The target is a ThuA-like domain-containing protein: MADFTGWEEGLADSFRLNTEYQFMVGGQWVAHPGGIIDYEVNIVPKKKDDPIVKGLKDFKMHSEQYYMHVDPGVEVLATTTFSGKYAPWIEGVVMPVVWKKYYGQGRVFYCSLGHVAADFDVPEAREIVKRGILWTARVIE

The starting design is a 69-residue minibinder: MARREGREIVGLELLEDPETGEFVYVLLFRDLETGRLRPPATVAFPQASEDLPELIEELIEENLEPYIQ

Predicted structure:
């Protein structure tokens, strides 16, 4: 409830009103229920061999867990599940946190993990972002 | 990295939403054989503190160093 107030602050001039931005990146940030909390990140089993996540196991974050609106056409590589502790009506929602897509011929990588730079001291999160950068530049696959 | 020598970075643009802190880096490459711009490479992130875009730029520069002039 209280942690959904962030979406009100962005309504006038934010990317939230720009549907072309949302289509380009494949989603839109909405809220961070509970603020800074512990949450699990799960590699999508069917995508375990994708070069962005290959060899990585499920891991934990201590940061903001972002609720997202996500384009059903994105290729999801990792997810997180809301506990419902801070907003009961989202209990059990499986939320994409790492995905890739094309916009035209261009590659787009999206990562909702982390809020501050120090959150990327988590090795799996840092590696995912590194590989996402490489993938968008067509350095890998 | 099989294709790195056939391209070079000619642009690295940060686009930010000042209200939410959502941001995106757009990377532009020139194809060295044709001289034309390749399709953009985009990395996007939700709400962040000021120091996260700086980290992402550092990761871009570190991991794409062979393409930076």
């Amino acid at each position: 409830m209280a942690d959904f107030t962030g979406w009100e602050e962005g309504l006038a001039d934010s990317f939230r009103l720009n549907t072309e931005y949302q289509f380009m990146v494949g989603g839109q940030w909405v809220a961070h229920p509970g603020g800074i909390i512990d949450y699990e990140v799960n590699i999508v089993p069917k995508k375990k061999d994708d070069p962005i996540v290959k060899g990585l196991k499920d891991f934990k974050m201590h940061s903001e867990q972002y609720y997202m609106h996500v384009d059903p056409g994105v290729e999801v590589l990792a997810t997180t599940t809301f506990s419902g502790k801070y907003a009961p009506w989202i209990e059990g929602v499986v939320m994409p946190v790492v995905w890739k897509k094309y916009y035209g011929q261009g590659r787009v990588f999206y990562c909702s993990l982390g809020h501050v730079a120090a959150d990327f001291d988590v090795p799996e999160a840092r590696e995912i972002v590194k590989r996402g950068i490489l993938w968008t530049a067509r350095v890998i696959e | 990295m099989a294709r790195r020598e056939g391209r070079e970075i000619v642009g690295l643009e940060l686009l930010e939403d000042p209200e939410t802190g959502e941001f995106v880096y757009v990377l532009l490459f020139r194809d060295l054989e044709t001289g034309r711009l390749r399709p953009p490479a985009t990395v996007a992130f939700p709400q962040a503190s000021e120091d996260l875009p700086e980290l992402i730029e550092e990761l871009i520069e570190e991991n794409l160093e062979p393409y930076i002039q």

At the site, the binder's third strand pairs with the target strand running from R107 to C111. The following binder loop meets target W29, Y66 and H115, while the binder's helix covers target A117, F120 and I133. Its first two strands reach target F15.

None of these binders has been made or tested, so all structures and outcomes are computed. Every mutation is in the binder, and each step builds on the running best.

## Step 1

Q: What follows from E22->D in strand 2, F45->H in strand 3 and L55->M in the helix?

A: Predicted affinity falls sharply. D22 gains a salt bridge to target R16, and M55 keeps leucine's partners. H45 hydrogen-bonds to the target backbone but gives up phenylalanine's contact with target V129, perhaps a poor exchange for nonpolar packing.

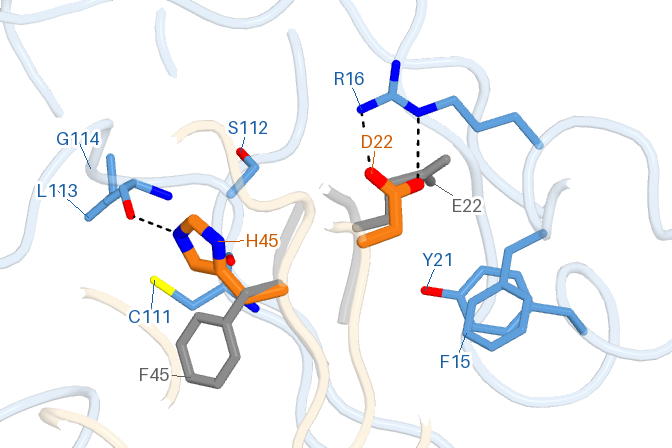
F45->H and E22->D near target C111, L113 and R16, with old side chains gray, new ones orange and target residues blue. Throughout, dashed lines are the polar contacts of just the one model drawn; only those that persist from model to model count as bonds in the text.

## Step 2

Q: How do D17->S in strand 1, A48->Q in the loop after strand 3, and L55->F fare?

A: The design ranks far lower. Q48 rests against target H115 and F55 reaches target R126, but S17 loses aspartate's contacts with target S14 and F15, including a hydrogen bond to the backbone. That loss may outweigh the added packing.

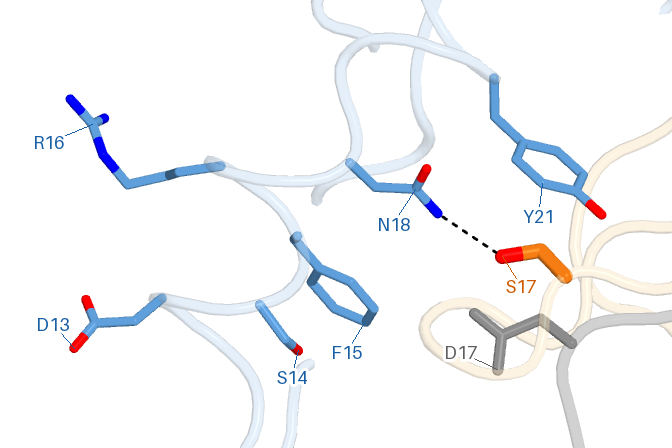
D17->S beside target S14, F15 and R16.

## Step 3

Q: What about E19->V in a loop and T42->I in strand 3?

A: The pair is expected to enhance affinity. V19 meets target G10 and S14, where glutamate had no stable partner. I42 keeps the backbone bonds to target R107 and F109 and extends its packing from target V108 to M24. Either added nonpolar surface could be responsible, and both mutations enter the running best.

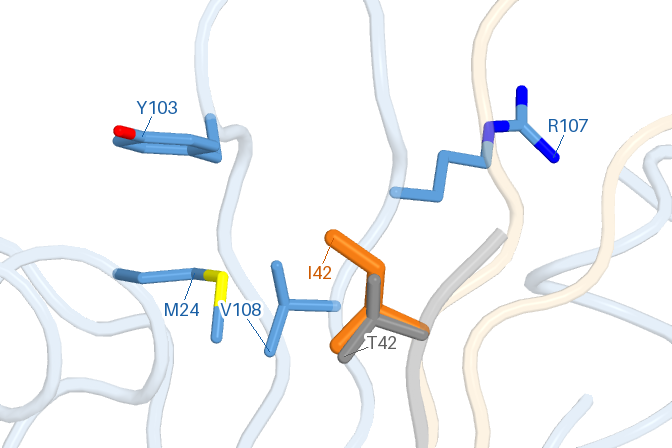
T42->I among target M24, Y103, R107 and V108.

## Step 4

Q: Suppose we reverse two charges in strand 1, R7->D and D17->K, and add L64->Y in the helix?

A: This is predicted to be very harmful. Both strand positions disengage, losing hydrogen bonds to target A137, S14 and F15. Y64 shifts from target I133 and A137 to L134 and V139, perhaps because its ring cannot fit where leucine sits.

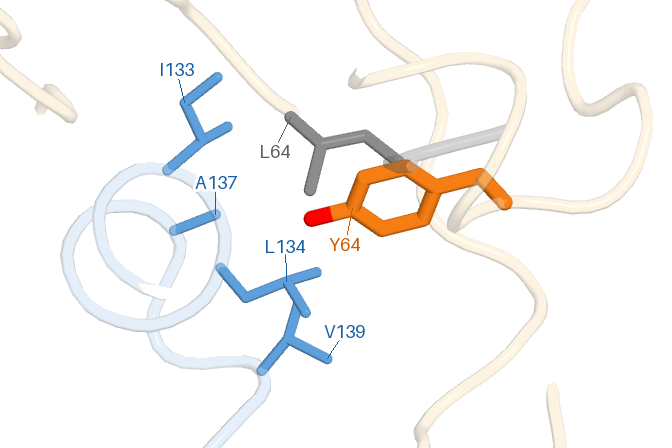
L64->Y near target I133, L134, A137 and V139.

## Step 5

Q: What do E16->K in strand 1 and N63->H in the helix do?

A: Predicted affinity is about the same, and neither is kept. Binder position 16 only grazes target F15 with either charge, and histidine lies against target K130 just as asparagine does.

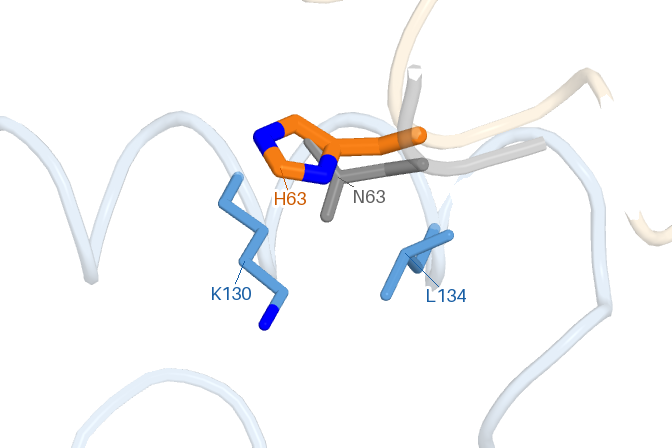
N63->H beside target K130 and L134.

## Step 6

Q: Where do L15->A in strand 1, I42->P and the helix mutation L52->I leave us?

A: The variant is far inferior by the score and cannot be placed reliably on the target. Proline lacks the backbone NH used in strand pairing, so it plausibly disrupts the bonds to target R107 and F109, though the other mutations may contribute.

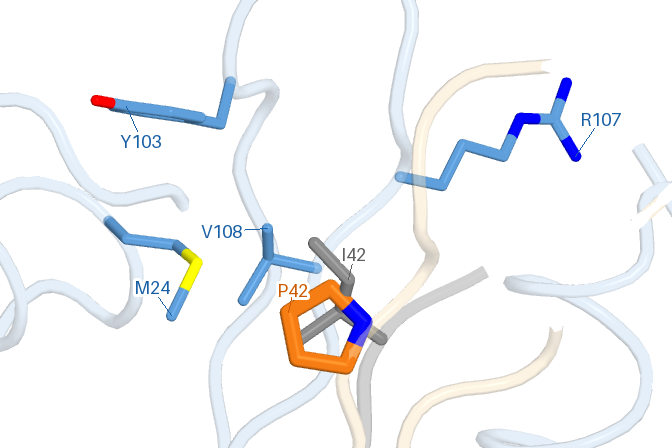
I42->P with target M24, R107 and V108.

## Step 7

Q: What happens with F45->D and, in the adjoining loop, P46->R?

A: Predicted affinity drops steeply, and no dependable binding arrangement emerges. In the running best, F45 contacts target C111 and V129, while P46 nestles among target W29, Y66 and Y110. Burying charges against these largely nonpolar surfaces is probably costly.

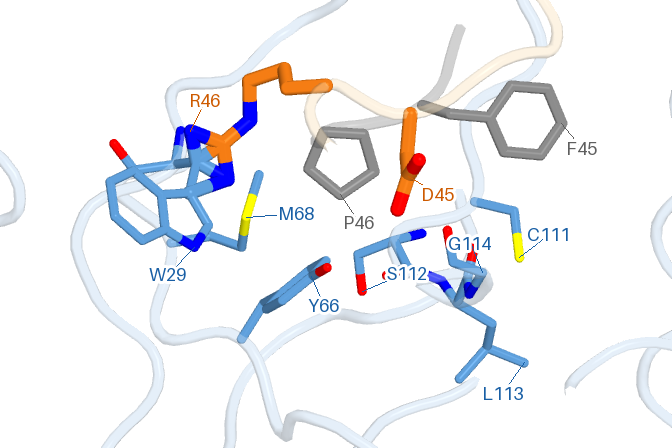
P46->R and F45->D near target W29, Y66 and C111.

## Step 8

Q: How does the design respond to E16->L, F29->A in strand 2, and L52->I?

A: It ranks lower. L16 remains peripheral, and I52 retains target H115, V116 and F120. A29 no longer reaches target A137, so the missing ring is a reasonable suspect, although isoleucine's different shape could also matter.

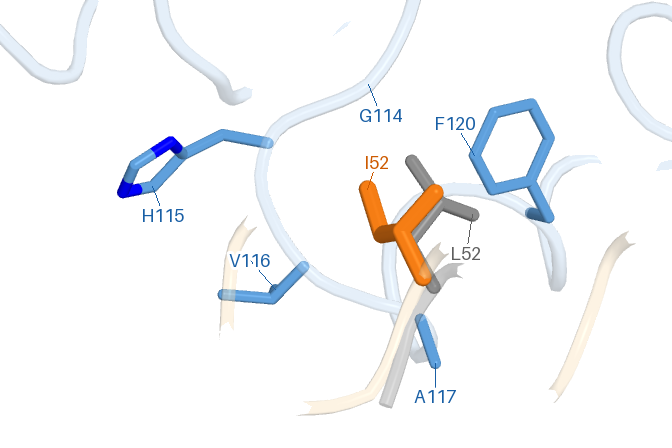
L52->I against target H115, V116 and F120.

## Step 9

Q: What should we expect from V24->M in strand 2 with F45->R?

A: They are expected to reduce affinity greatly. The new methionine adds contact with target M24. R45 hydrogen-bonds to the backbone of target L113 and G114 but abandons target C111 and V129. As with histidine, polar bonds seem not to replace phenylalanine's packing.

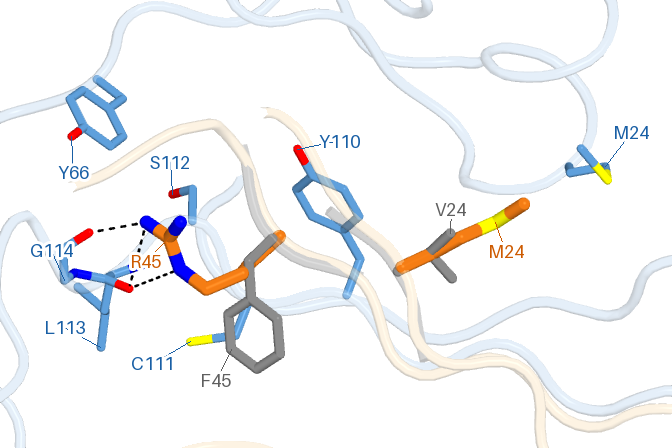
F45->R and V24->M near target M24, C111, L113 and G114.

## Step 10

Q: And R7->W together with R38->M, in the loop before strand 3?

A: Predicted affinity falls. W7 leans on target V139 but loses arginine's hydrogen bond to the backbone of target A137. Binder position 38 hardly engages either way, and the contacts alone do not settle the cause.

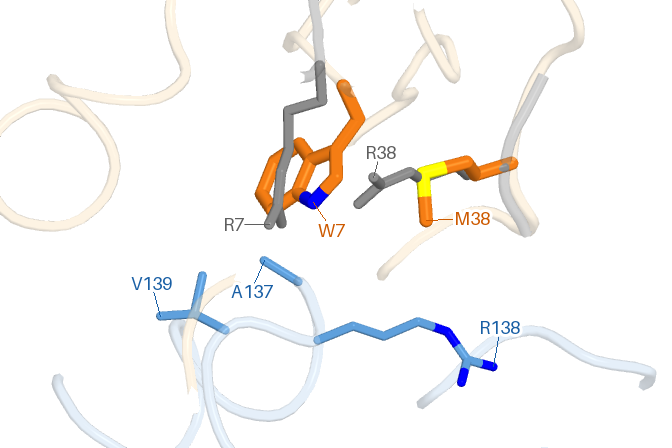
R7->W and R38->M beside target A137, R138 and V139.

## Step 11

Q: What comes of I42->T and V43->N in strand 3, plus Q47->G in the next loop?

A: The result ranks far lower, with no trustworthy placement on the target. Asparagine puts a polar group where valine meets target F109 and I133, and glycine removes a side chain lying against target W29, Y66 and H115. Both could add to any cost of undoing I42.

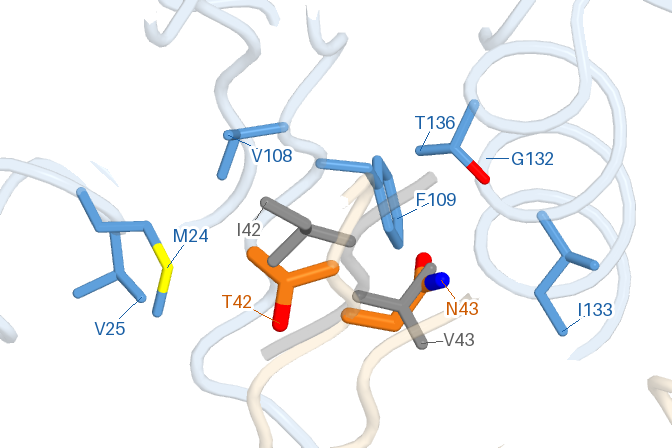
I42->T and V43->N near target V108, F109 and I133.

## Step 12

Q: How do the helix mutations L55->P and I56->T turn out?

A: They are predicted to be strongly harmful. P55 keeps target A117 but loses target F120, while binder position 56 stays marginal. Proline tends to break helices, and a distortion might explain why binder Q47 also lets go of target Y66 and H115.

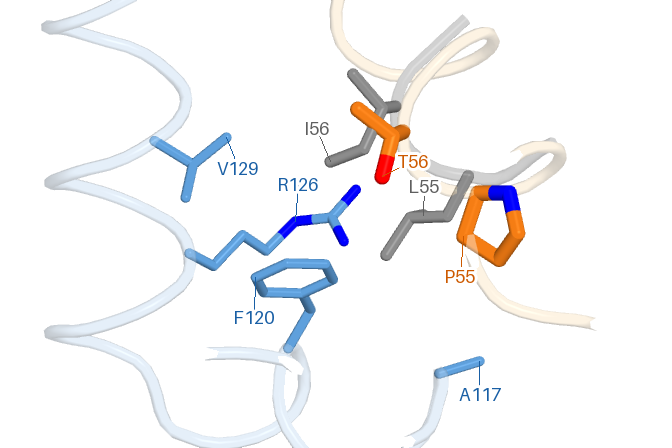
L55->P and I56->T near target A117, F120 and V129.

## Step 13

Q: What if the loops take P39->N and S49->H, and the helix D51->V?

A: The design is far inferior by the score, and its position on the target is uncertain. Valine cannot make aspartate's side-chain hydrogen bond to target A117, and histidine may crowd the close backbone pairing with target H115. Proline's contact with target Q105 is also at stake.

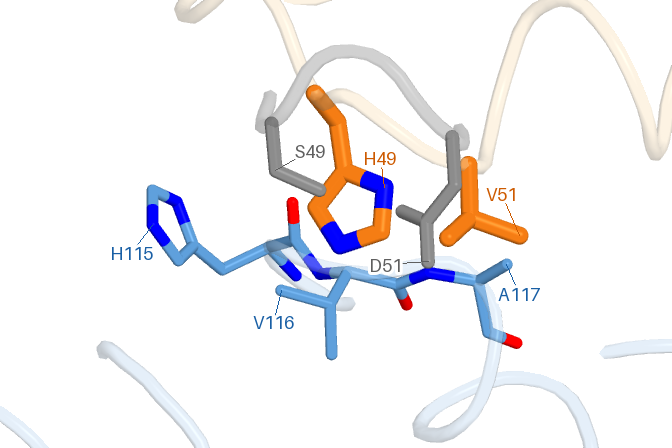
S49->H and D51->V, overlaid on the earlier design's pose, beside target H115, V116 and A117.

## Step 14

Q: What is the effect of E22->V with Y67->F, near the binder's end?

A: The pair is expected to reduce affinity. V22 trades target W29 for target F15, R16 and Y21, while F67 stays on target V139. Elsewhere, binder P40 and V43 lose packing with target G106 and F109, which may signal a looser fit along the strand.

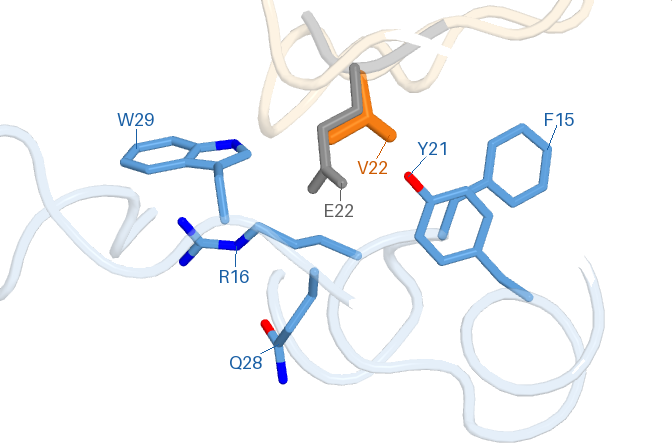
E22->V among target F15, R16, Y21 and W29.

## Step 15

Q: How do R7->N, S49->G and N63->I compare with the running best?

A: They rank about level and are not carried forward. N7 loses the bond to target A137, whereas I63 adds target I133 and L134, so the effects may cancel. G49 preserves the backbone bond to target H115, which needs no side chain.

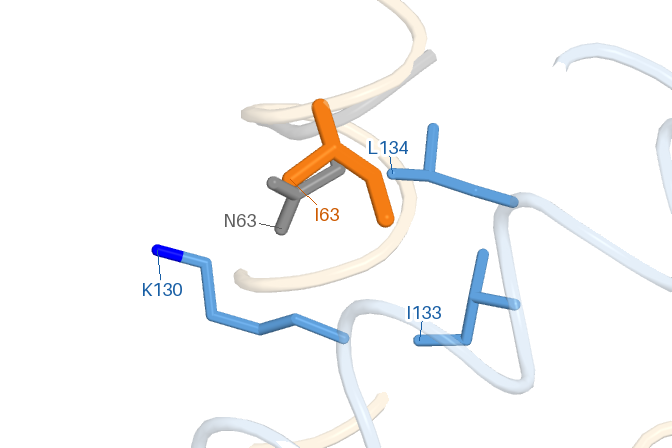
N63->I against target K130, I133 and L134.

## Step 16

Q: What do we get from A2->K near the binder's beginning, V43->L and P46->A?

A: Predicted affinity rises, and all three join the running best. K2 has no lasting target contact. L43 keeps target F109 and I133 and also reaches target T136. A46 retains target W29, Y66 and S112, though it loses target Y110 and the hydrogen bond to W29. Fuller packing by leucine is a plausible explanation, but it is not tested alone.

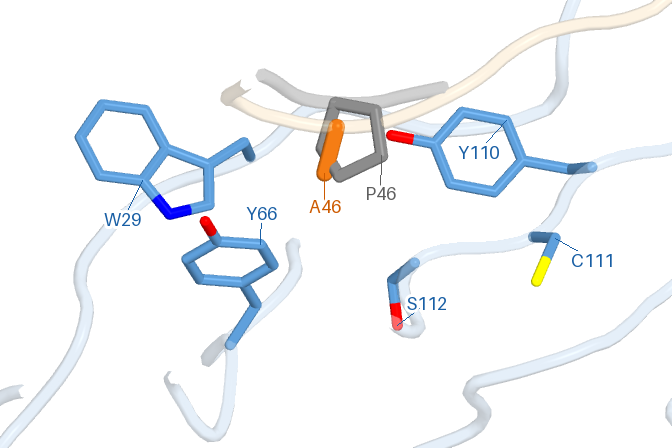
P46->A among target W29, Y66, Y110 and S112.

## Step 17

Q: Where do P39->E and I56->F place the design?

A: It ranks lower, so neither is kept. E39 adds a salt bridge to target R138, and F56 settles against target F120 and V129, while binder Q47 loses its packing with target H115. These contacts do not readily explain the decline.

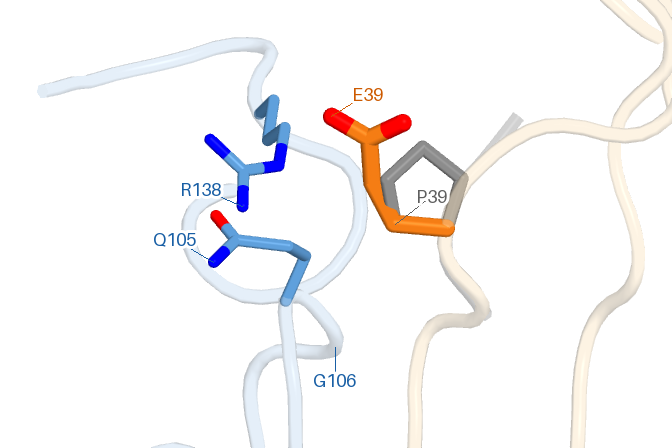
P39->E near target Q105, G106 and R138.

## The resulting design

The overall best comes from step 16. It carries A2->K, E19->V, T42->I, V43->L and P46->A, ranks far above the start and has a confidently predicted interface.

Its sequence is: MKRREGREIVGLELLEDPVTGEFVYVLLFRDLETGRLRPPAILAFAQASEDLPELIEELIEENLEPYIQ

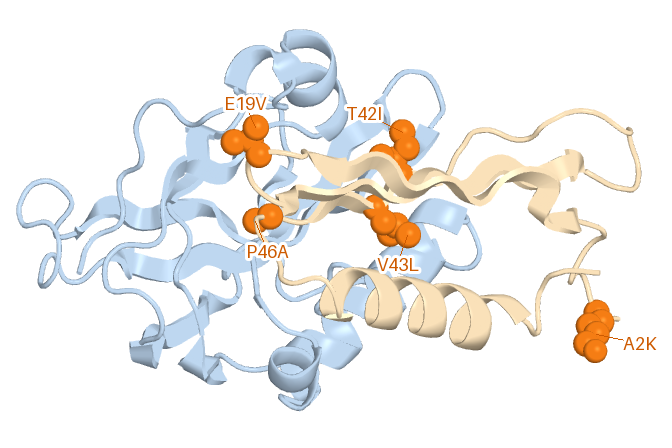
The final complex, with the target pale blue, the binder pale orange and side chains that differ from the start as orange spheres.

## What this target wants

The predictions favor a binder strand at positions 42 to 45 that pairs with the target backbone and presents nonpolar side chains: isoleucine at 42, leucine at 43, alanine at 44 and phenylalanine at 45. A small residue at 46 suits target W29 and Y66, and helix leucines at 52, 55 and 64 cover the surface around target F120 and I133.

Around that core, the favored design has valine at 19 and keeps hydrogen bonds from binder D17, E22 and D51 and from the backbone at 47 and 49. Position 63 appears more permissive.

The predictions disfavor polar or charged residues at 43 and 45, proline within the pairing strand or the helix, and the loss of D17 or F29. Because the mutations come in groups, each preference is an inference. An added salt bridge or hydrogen bond does not guarantee higher predicted affinity, especially when existing packing is lost with it.